# A nanobody against a Mycolicibacterium STAS domain

The target is a STAS domain-containing protein from Mycolicibacterium.

Target sequence: MHWGRTGVLVSVAGRINAANADRFISRVHCAACGDWLVVDVTALESIDNSGISALDAINIRCERIGVRWALVAGDVVQHAVRHCGLNTVVPISASLTEALVSVQGHPSRQ

Starting nanobody, numbered sequentially like the target: QVQLVESGGGLVQAGGSLRLSCAASGRTSSIFAMGWFRQAPGKEREFVAAILWSSGSTYYADSVKGRFTISRDNAKNTVYLQMNSLKPEDTAVYYCAASTDNPLFINTPESWDYWGQGTQVTVSS

Folding the sequences together gives this model.
Amino acid sequence: MHWGRTGVLVSVAGRINAANADRFISRVHCAACGDWLVVDVTALESIDNSGISALDAINIRCERIGVRWALVAGDVVQHAVRHCGLNTVVPISASLTEALVSVQGHPSRQ
Amino acid sequence: QVQLVESGGGLVQAGGSLRLSCAASGRTSSIFAMGWFRQAPGKEREFVAAILWSSGSTYYADSVKGRFTISRDNAKNTVYLQMNSLKPEDTAVYYCAASTDNPLFINTPESWDYWGQGTQVTVSS
């Protein structure tokens, strides 16, 4: 399926941990079939180190295949990403609106 | 193995309210989450709301936040969608959905294993 200048928004629920991190990566991989991807984890109950590693893997793949993506995260996930040193690598947005502008419009310089 | 039956749809004026119900039967002990999607003519099925069975956590599409409330009655294996402040753009067939595993992507129809037949909601101006 070709999205053209399209993409998808996925909203992640529940917990991301070692038990489902590979499934999470696989689902994001399949969703990254268009020009952009927004992964909204603001309502996620929890994320552990396996989940943070999954976000890193997602970023590496999106860069490799040229998909513009953003992670929409609340304070808990932002803190976890920062603690693991990934806050300058994973493209985090504080709101869905900010993320959608970033991936659908001209690239943000910020 | 799980059957879902929606009820409560109908015609309502803008600004009005409706309450949808979805009764689950069959192997209901296997249910991880239940939710609601809607489909307007010529559009793709879109996420409305969901509730995780074990945690009780609720999730809403931005377009319905503050107006719609999902709830469940554990004893009846039933979920409800209370729809307030209805708008003509809420007109759609509303589908109940259930999953037997963490859907992960709560807002994608592909994450959901079982579907009801749908109930029509029409909001007149």

All structures and binding outcomes here are computed predictions, not measurements.

## CDR3 and the target's arginines

The first candidate carries N102->S + T108->S, both in the nanobody's CDR3. In the starting design, which serves as the reference, the backbone of N102 hydrogen-bonds to target R23, and T108 to target R27, both helix residues. The variant's predicted affinity is far lower than the reference's. No reliable binding pose emerges, so neither mutation can be singled out.

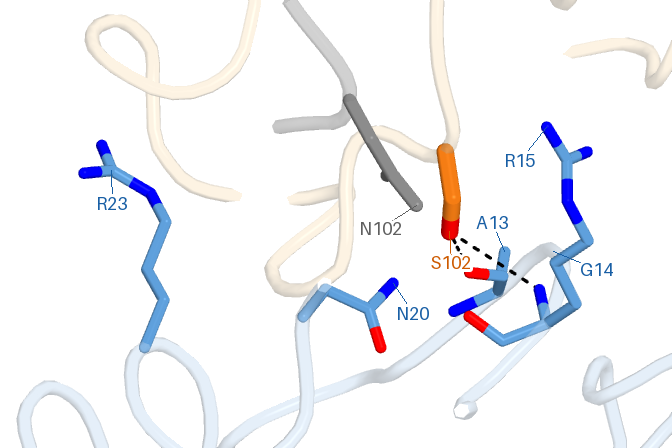
N102->S near target R15, N20 and R23, with the old side chain gray, the new one orange and target residues blue. Here and below, any dashes link polar atoms that lie close in one sampled model; the text counts only contacts that most of the models share.

In S55->G + S111->D, two hydrogen-bonding serines are replaced: CDR2's S55 reaches target E45, and CDR3's S111 reaches target R27. With this pair, the modelled complex seems more loosely bound. Its pose is uncertain, and the loss could stem from either position.

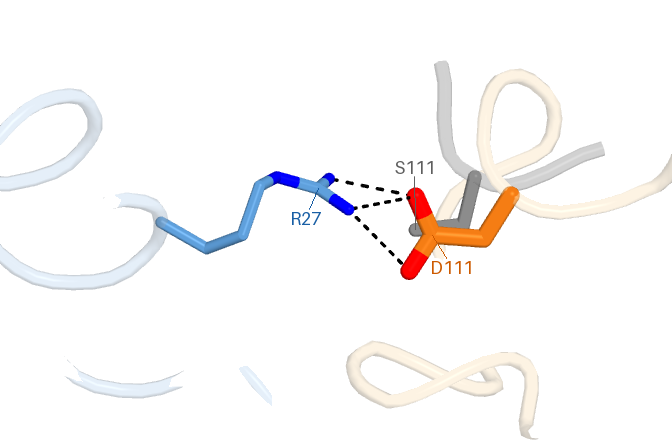
S111->D beside target R27.

The next candidate makes S111->D alone, changing only the serine bonded to target R27. It appears detrimental to predicted binding, so the preceding loss need not involve S55->G. Aspartate could in principle pair with arginine, but no dependable pose forms, and the contacts offer no explanation.

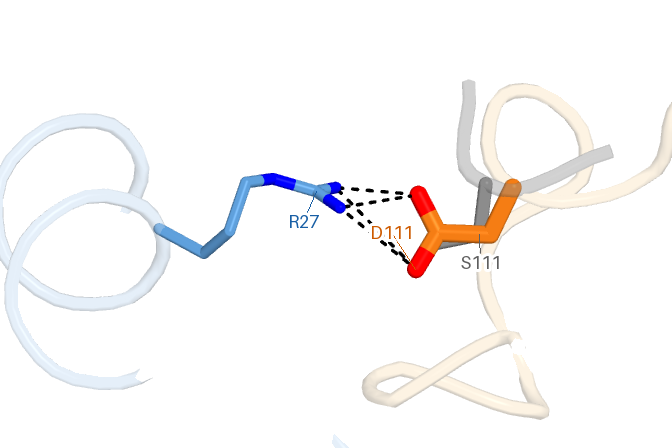
The single mutation S111->D, with target R27.

## The strand, the hydrophobic patch and the CDR2 edge

F105->I + N107->D alters the middle of CDR3. F105 lies against target V10 and V12 on a strand and F24, R27 and V28 on a helix. N107 touches target V10 and S11 and hydrogen-bonds to the backbone of L9 and S11. This variant is predicted to be a much worse binder than the reference, with no settled pose. Isoleucine may underfill the ring's site, or aspartate may suffer from lacking asparagine's side-chain hydrogen-bond donor.

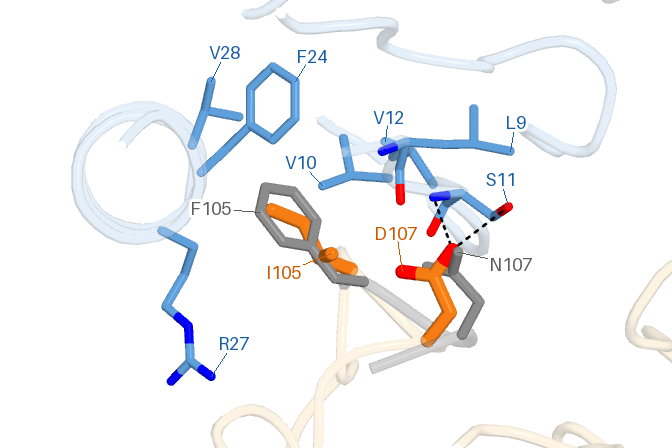
F105->I + N107->D among target L9, V10, S11, V12, F24, R27 and V28.

L52->I + F105->E replaces the same ring along with a CDR2 leucine that only grazes target G14 and E45. When the pair is introduced, the computed complex is much weaker and cannot be placed reliably. Burying a carboxylate among valines and a phenylalanine is the likelier cost, though the mutations are not separated.

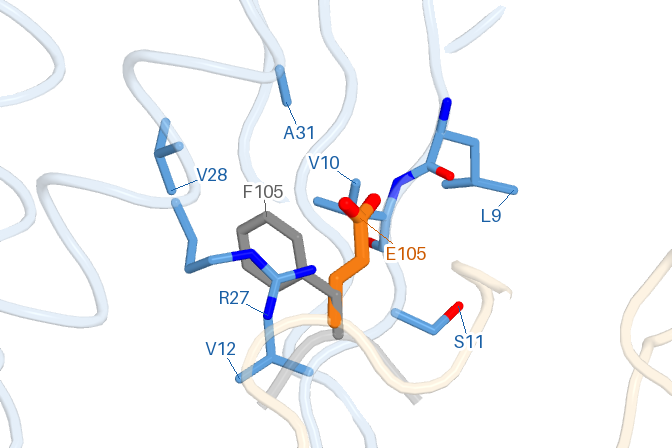
F105->E laid onto the reference pose, near target V10, V12, R27 and V28.

In S55->G + Y59->F + N107->D, each original residue makes a hydrogen bond: S55 to target E45, N107 to the target strand, and CDR2's Y59 to the backbone of target G14. Y59 also rests against target A13 and A43. Predicted affinity falls far below the reference's, and the pose is unresolved. Each mutation removes a side-chain donor, so their costs may add up.

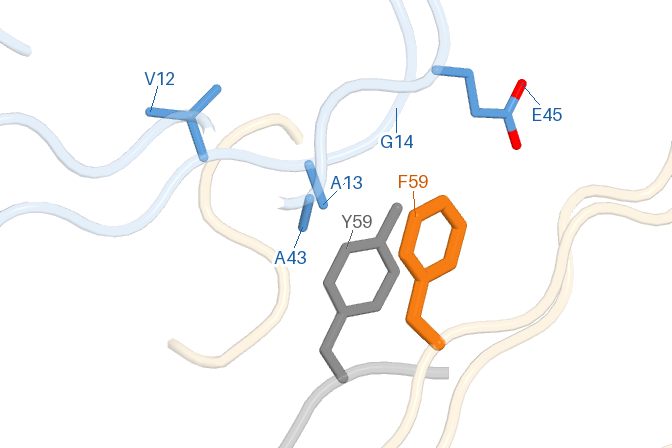
Y59->F near target A13, G14, A43 and E45.

S55->G + P103->R + W112->F changes the serine bonded to target E45, a CDR3 proline whose backbone bonds to target R27, and a CDR3 tryptophan with no persistent target contact. The modelled complex seems much more loosely bound, without a trustworthy pose. A new arginine near target R23 and R27 could be repelled, although W112 might also matter by supporting the loop.

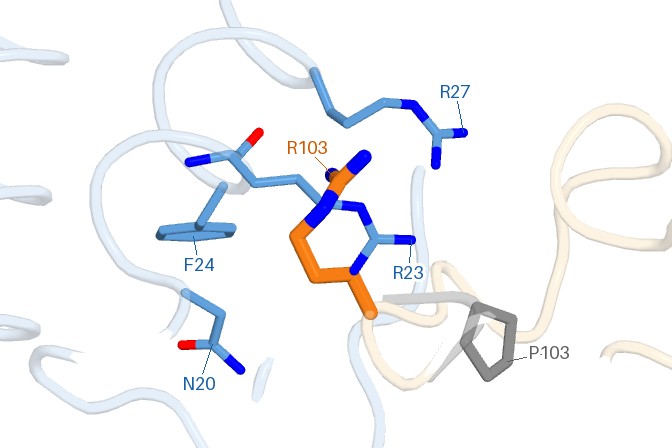
P103->R overlaid on the reference pose, with target N20, R23, F24 and R27.

L104->K + S111->V falls within CDR3. L104 touches target R23 and pairs its backbone with target A13, while S111 bonds to target R27. The combination appears strongly detrimental to predicted binding and yields no convincing pose. Lysine may bring positive charge too close to the arginines, and valine has no hydroxyl to offer R27.

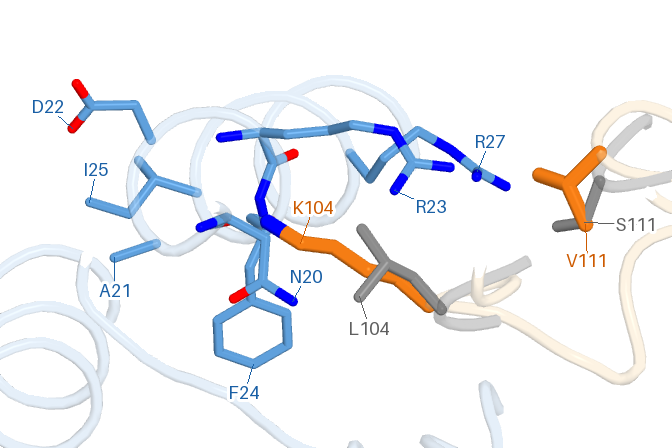
L104->K + S111->V placed on the reference pose, near target R23, F24 and R27.

L52->H + S55->G + I106->V changes two CDR2 residues near target E45 and a CDR3 isoleucine. I106 pairs its backbone with target S11 and covers S11 and A13 with its side chain. The variant is expected to be a far worse binder than the reference. Valine would cover less of the strand, but with three mutations and no firm pose the cause remains open.

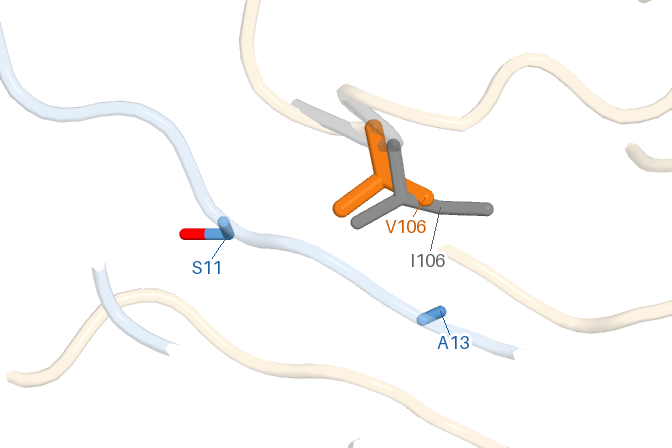
I106->V over target S11 and A13.

## CDR3 between the target's loop and helix

S57->R + N102->G + P103->L replaces a CDR2 serine bonded to target E45 and the two CDR3 residues whose backbones bond to target R23 and R27. When these mutations are introduced, the predicted complex is tighter, and this candidate becomes the reference.

The nanobody shifts on the target. R57 hydrogen-bonds to the side chain and backbone of target T42, G102 pairs backbones with target R15, and L103 nestles against target N20, R23 and F24. CDR1's F32 now meets target G14. In exchange, S55 releases target E45, and Y59 loses target A13 and G14. Glycine's flexibility may let the loop approach R15 while leucine adds buried surface, but the gain belongs to the three mutations together.

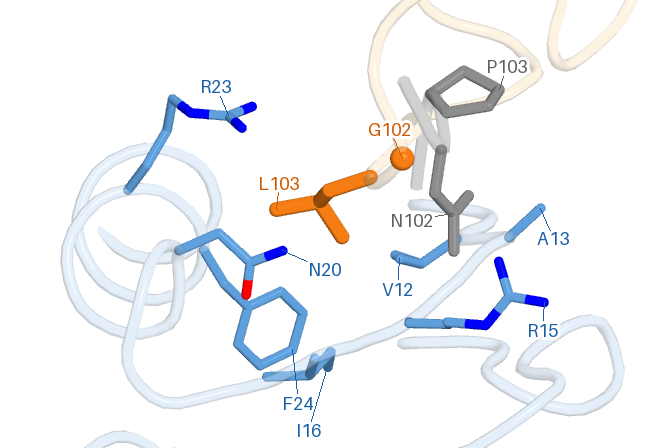
P103->L + N102->G with the old binder laid onto the new pose, near target R15, N20, R23 and F24.

G102->Y + L104->H changes the residues whose backbones pair with target R15 and A13, respectively. Predicted affinity is lower than the reference's. The pose moves again: Y102 pairs with target A13 and touches V12 and N20, while H104 pairs with target S11, as though the loop had slipped two residues along the strand. R57 gains a salt bridge to target D40, and Y59 reaches target L9. However, F32 loses target G14, L103 loses N20 and F105 loses V12, which may outweigh the gains.

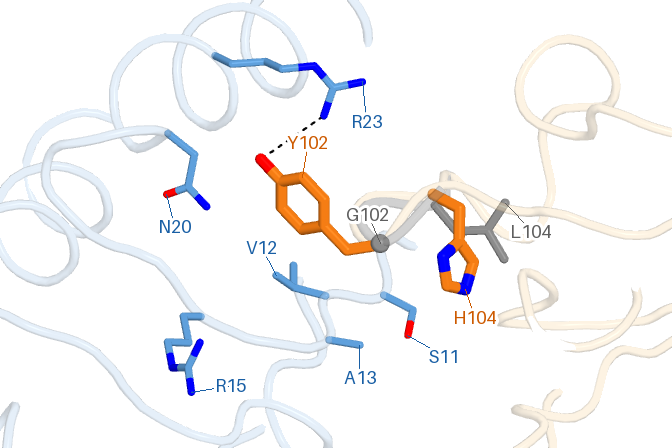
G102->Y + L104->H with the old binder laid onto the new pose, beside target S11, V12, A13, R15 and N20.

In S54->I + L103->K, the CDR2 serine only brushes target E45, whereas the leucine sits against target N20, R23 and F24. With these mutations, the modelled complex seems far more loosely bound and has no well-defined pose. Lysine is the natural suspect, since it would put a positive charge beside R23 in a partly hydrophobic site, but it is not tested alone.

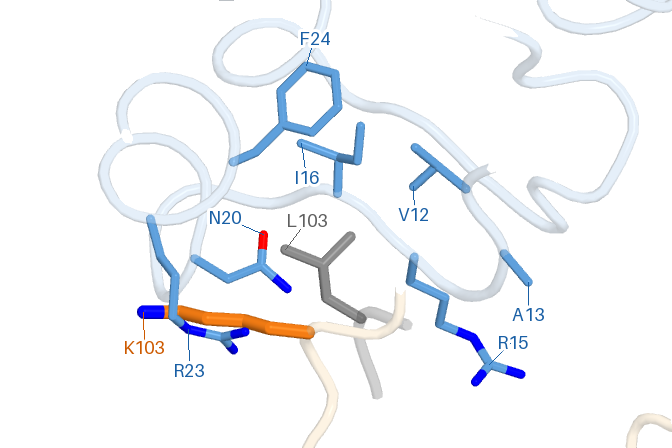
L103->K overlaid on the reference pose, among target V12, N20, R23 and F24.

## Along the target strand

L104->E + N107->Y changes two residues that hydrogen-bond to the strand's backbone, L104 at target A13 and N107 at target L9 and S11. The pair appears highly detrimental to predicted binding, and no credible pose is found. Glutamate may disturb the loop, or tyrosine may be too bulky for the strand's edge.

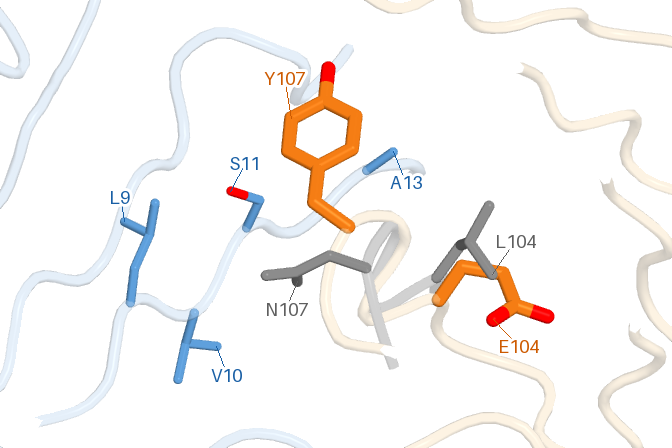
L104->E + N107->Y alongside target L9, V10, S11 and A13.

I106->Q replaces only the isoleucine that pairs with target S11 and covers S11 and A13. The variant is predicted to be a much worse binder than the reference. Q106 keeps the backbone bond and touches target A13, but its side chain leaves S11, and neighboring F105 loses target V28. New contacts from F32 to target R15, L103 to V12 and L104 to A13 do not compensate. A branched, hydrophobic side chain probably holds this extended segment in place better than a flexible, polar one.

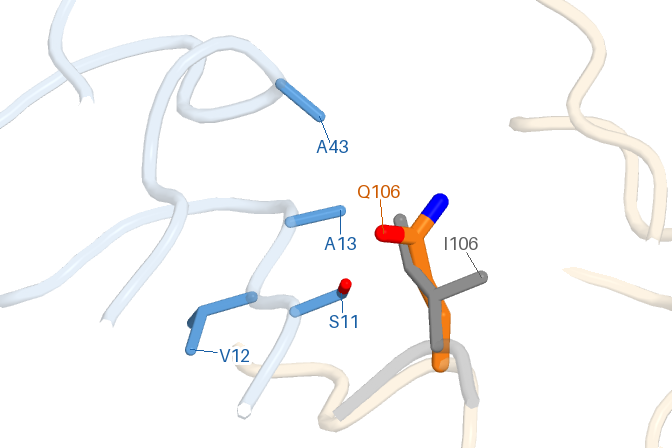
I106->Q near target S11, V12, A13 and A43.

## The helix face and the strand's edge

S111->D is now tried in the shifted pose, where the serine makes only marginal contact with target R27. When it is introduced, the computed complex is tighter, and the candidate becomes the reference. D111 forms salt bridges with both target R23 and R27, and the backbone of L103 gains a hydrogen bond to R23. The same mutation lowers predicted binding in the starting design, so its value evidently depends on context. The shift probably places the carboxylate where both arginines can reach it.

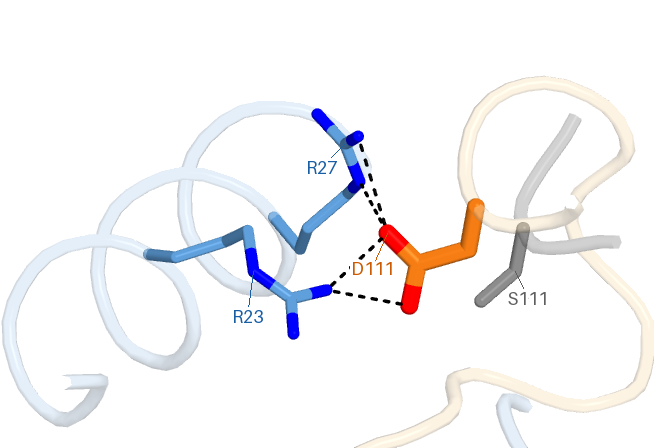
S111->D with target R23 and R27.

S55->G + N107->S replaces a serine that no longer holds the target and the asparagine bonded to the backbone of target L9 and S11. Predicted affinity is higher than the reference's, and both mutations are carried forward. Neither new residue contacts the target consistently. Elsewhere, R57 gains a salt bridge with target D40, while I106 loses target A13. The smaller residues may let the loops settle in a way that favors this bridge, though their separate contributions are unknown. N107's hydrogen bonds appear dispensable in this setting.

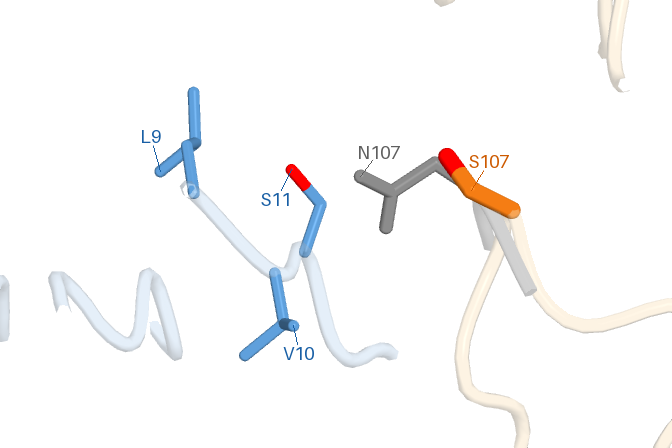
N107->S near target L9, V10 and S11.

E110->Y + D111->W removes two acids from CDR3. E110 only skims target R27, while D111 bridges R23 and R27. With this pair, the modelled complex seems much more loosely bound. Y110 finds no lasting contact, and W111 lies against both arginines without balancing their charge. L103 loses its hold on target R23, although I106 regains target A13. Aromatic contact seems a poor substitute for the salt bridges.

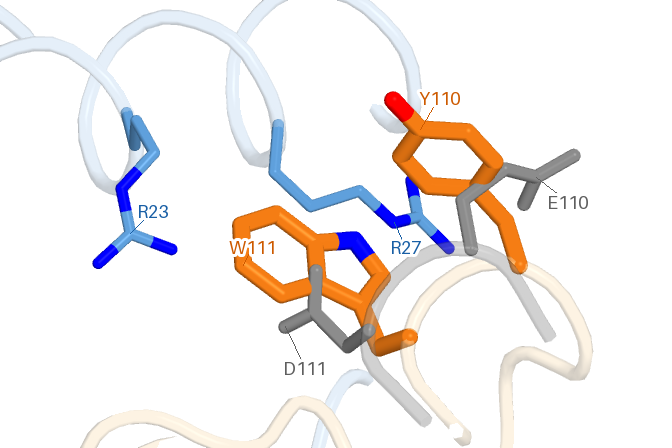
D111->W + E110->Y facing target R23 and R27.

D111->N removes the charge from the residue bridging target R23 and R27 while keeping nearly the same shape. It appears strongly detrimental to predicted binding. N111 makes only faint contact with R27, and the bridge from R57 to target D40 disappears too. This single mutation is the clearest evidence that, in this pose, position 111 works through its negative charge.

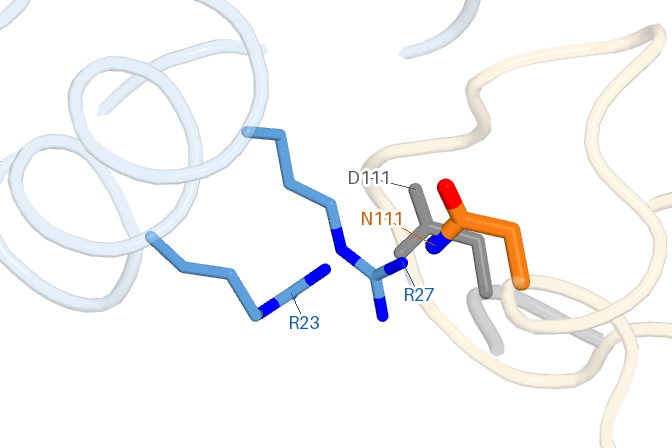
D111->N beside target R23 and R27.

I106->Q is tested in the current reference, where the isoleucine pairs with and touches target S11 but no longer contacts A13. The variant is expected to be a far worse binder, and this time it has no reliable pose. Two backgrounds thus agree in favoring isoleucine over glutamine, plausibly because it steadies the strand pairing next to F105.

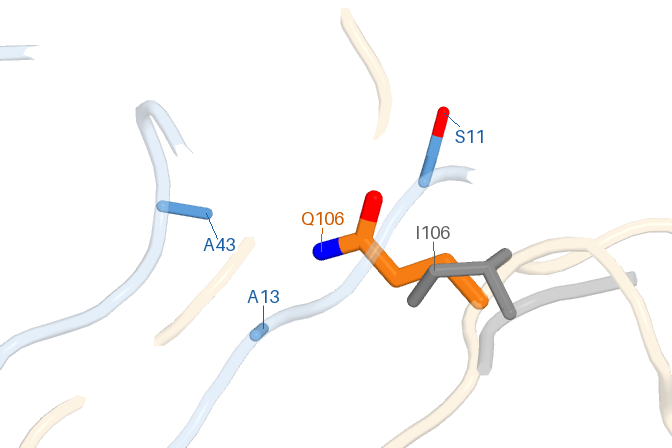
I106->Q near target S11, A13 and A43.

## The assembled interface

The best design carries S55->G + S57->R + N102->G + P103->L + N107->S + S111->D. It is predicted to bind far better than the starting nanobody, with a confidently modelled interface.

Its sequence: QVQLVESGGGLVQAGGSLRLSCAASGRTSSIFAMGWFRQAPGKEREFVAAILWSGGRTYYADSVKGRFTISRDNAKNTVYLQMNSLKPEDTAVYYCAASTDGLLFISTPEDWDYWGQGTQVTVSS

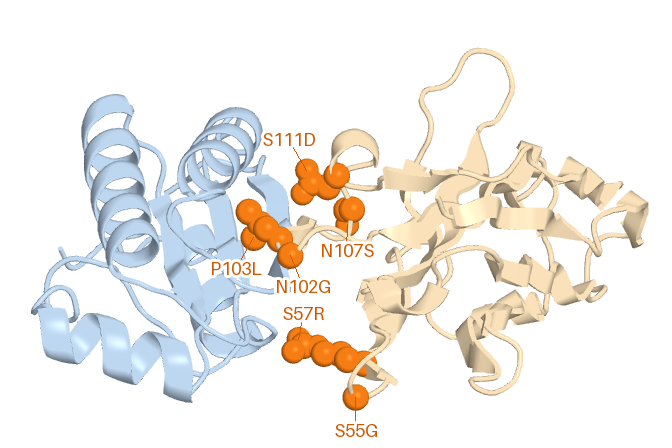
The whole final complex, with the target pale blue, the nanobody pale orange and side chains that differ from the start as orange spheres.

## What the target wants from a binder

The predictions favor a CDR3 that runs along the target's strand and adjoining loop, with the backbones of binder G102, L104 and I106 bonded to target R15, A13 and S11. Isoleucine is preferred at 106. Glycine at 102 and leucine at 104 accompany this alignment, although neither is tested in isolation.

Between strand and helix, the models favor hydrophobic side chains: binder F105 against target V10, V12, F24, R27 and V28, and binder L103 against target N20, R23 and F24. Binder F32, L52 and Y59 add contacts around target S11, A13 and G14.

Around this core, they favor complementary charges. Binder D101 pairs with target R23, and D111 with both R23 and R27, provided the pose brings it within reach. Binder R57 pairs with target D40 and hydrogen-bonds to T42. Small residues are accommodated at binder positions 55 and 107, where no direct contact seems necessary.

The clearest things to avoid are glutamine at 106 and loss of the charge at 111 once its salt bridges have formed. On weaker evidence from combined mutations, the predictions also disfavor positive charge at 103 or 104, an acid at 104, replacement of the ring at 105, aspartate or tyrosine at 107, and bulky residues at 102 that may push the loop out of register.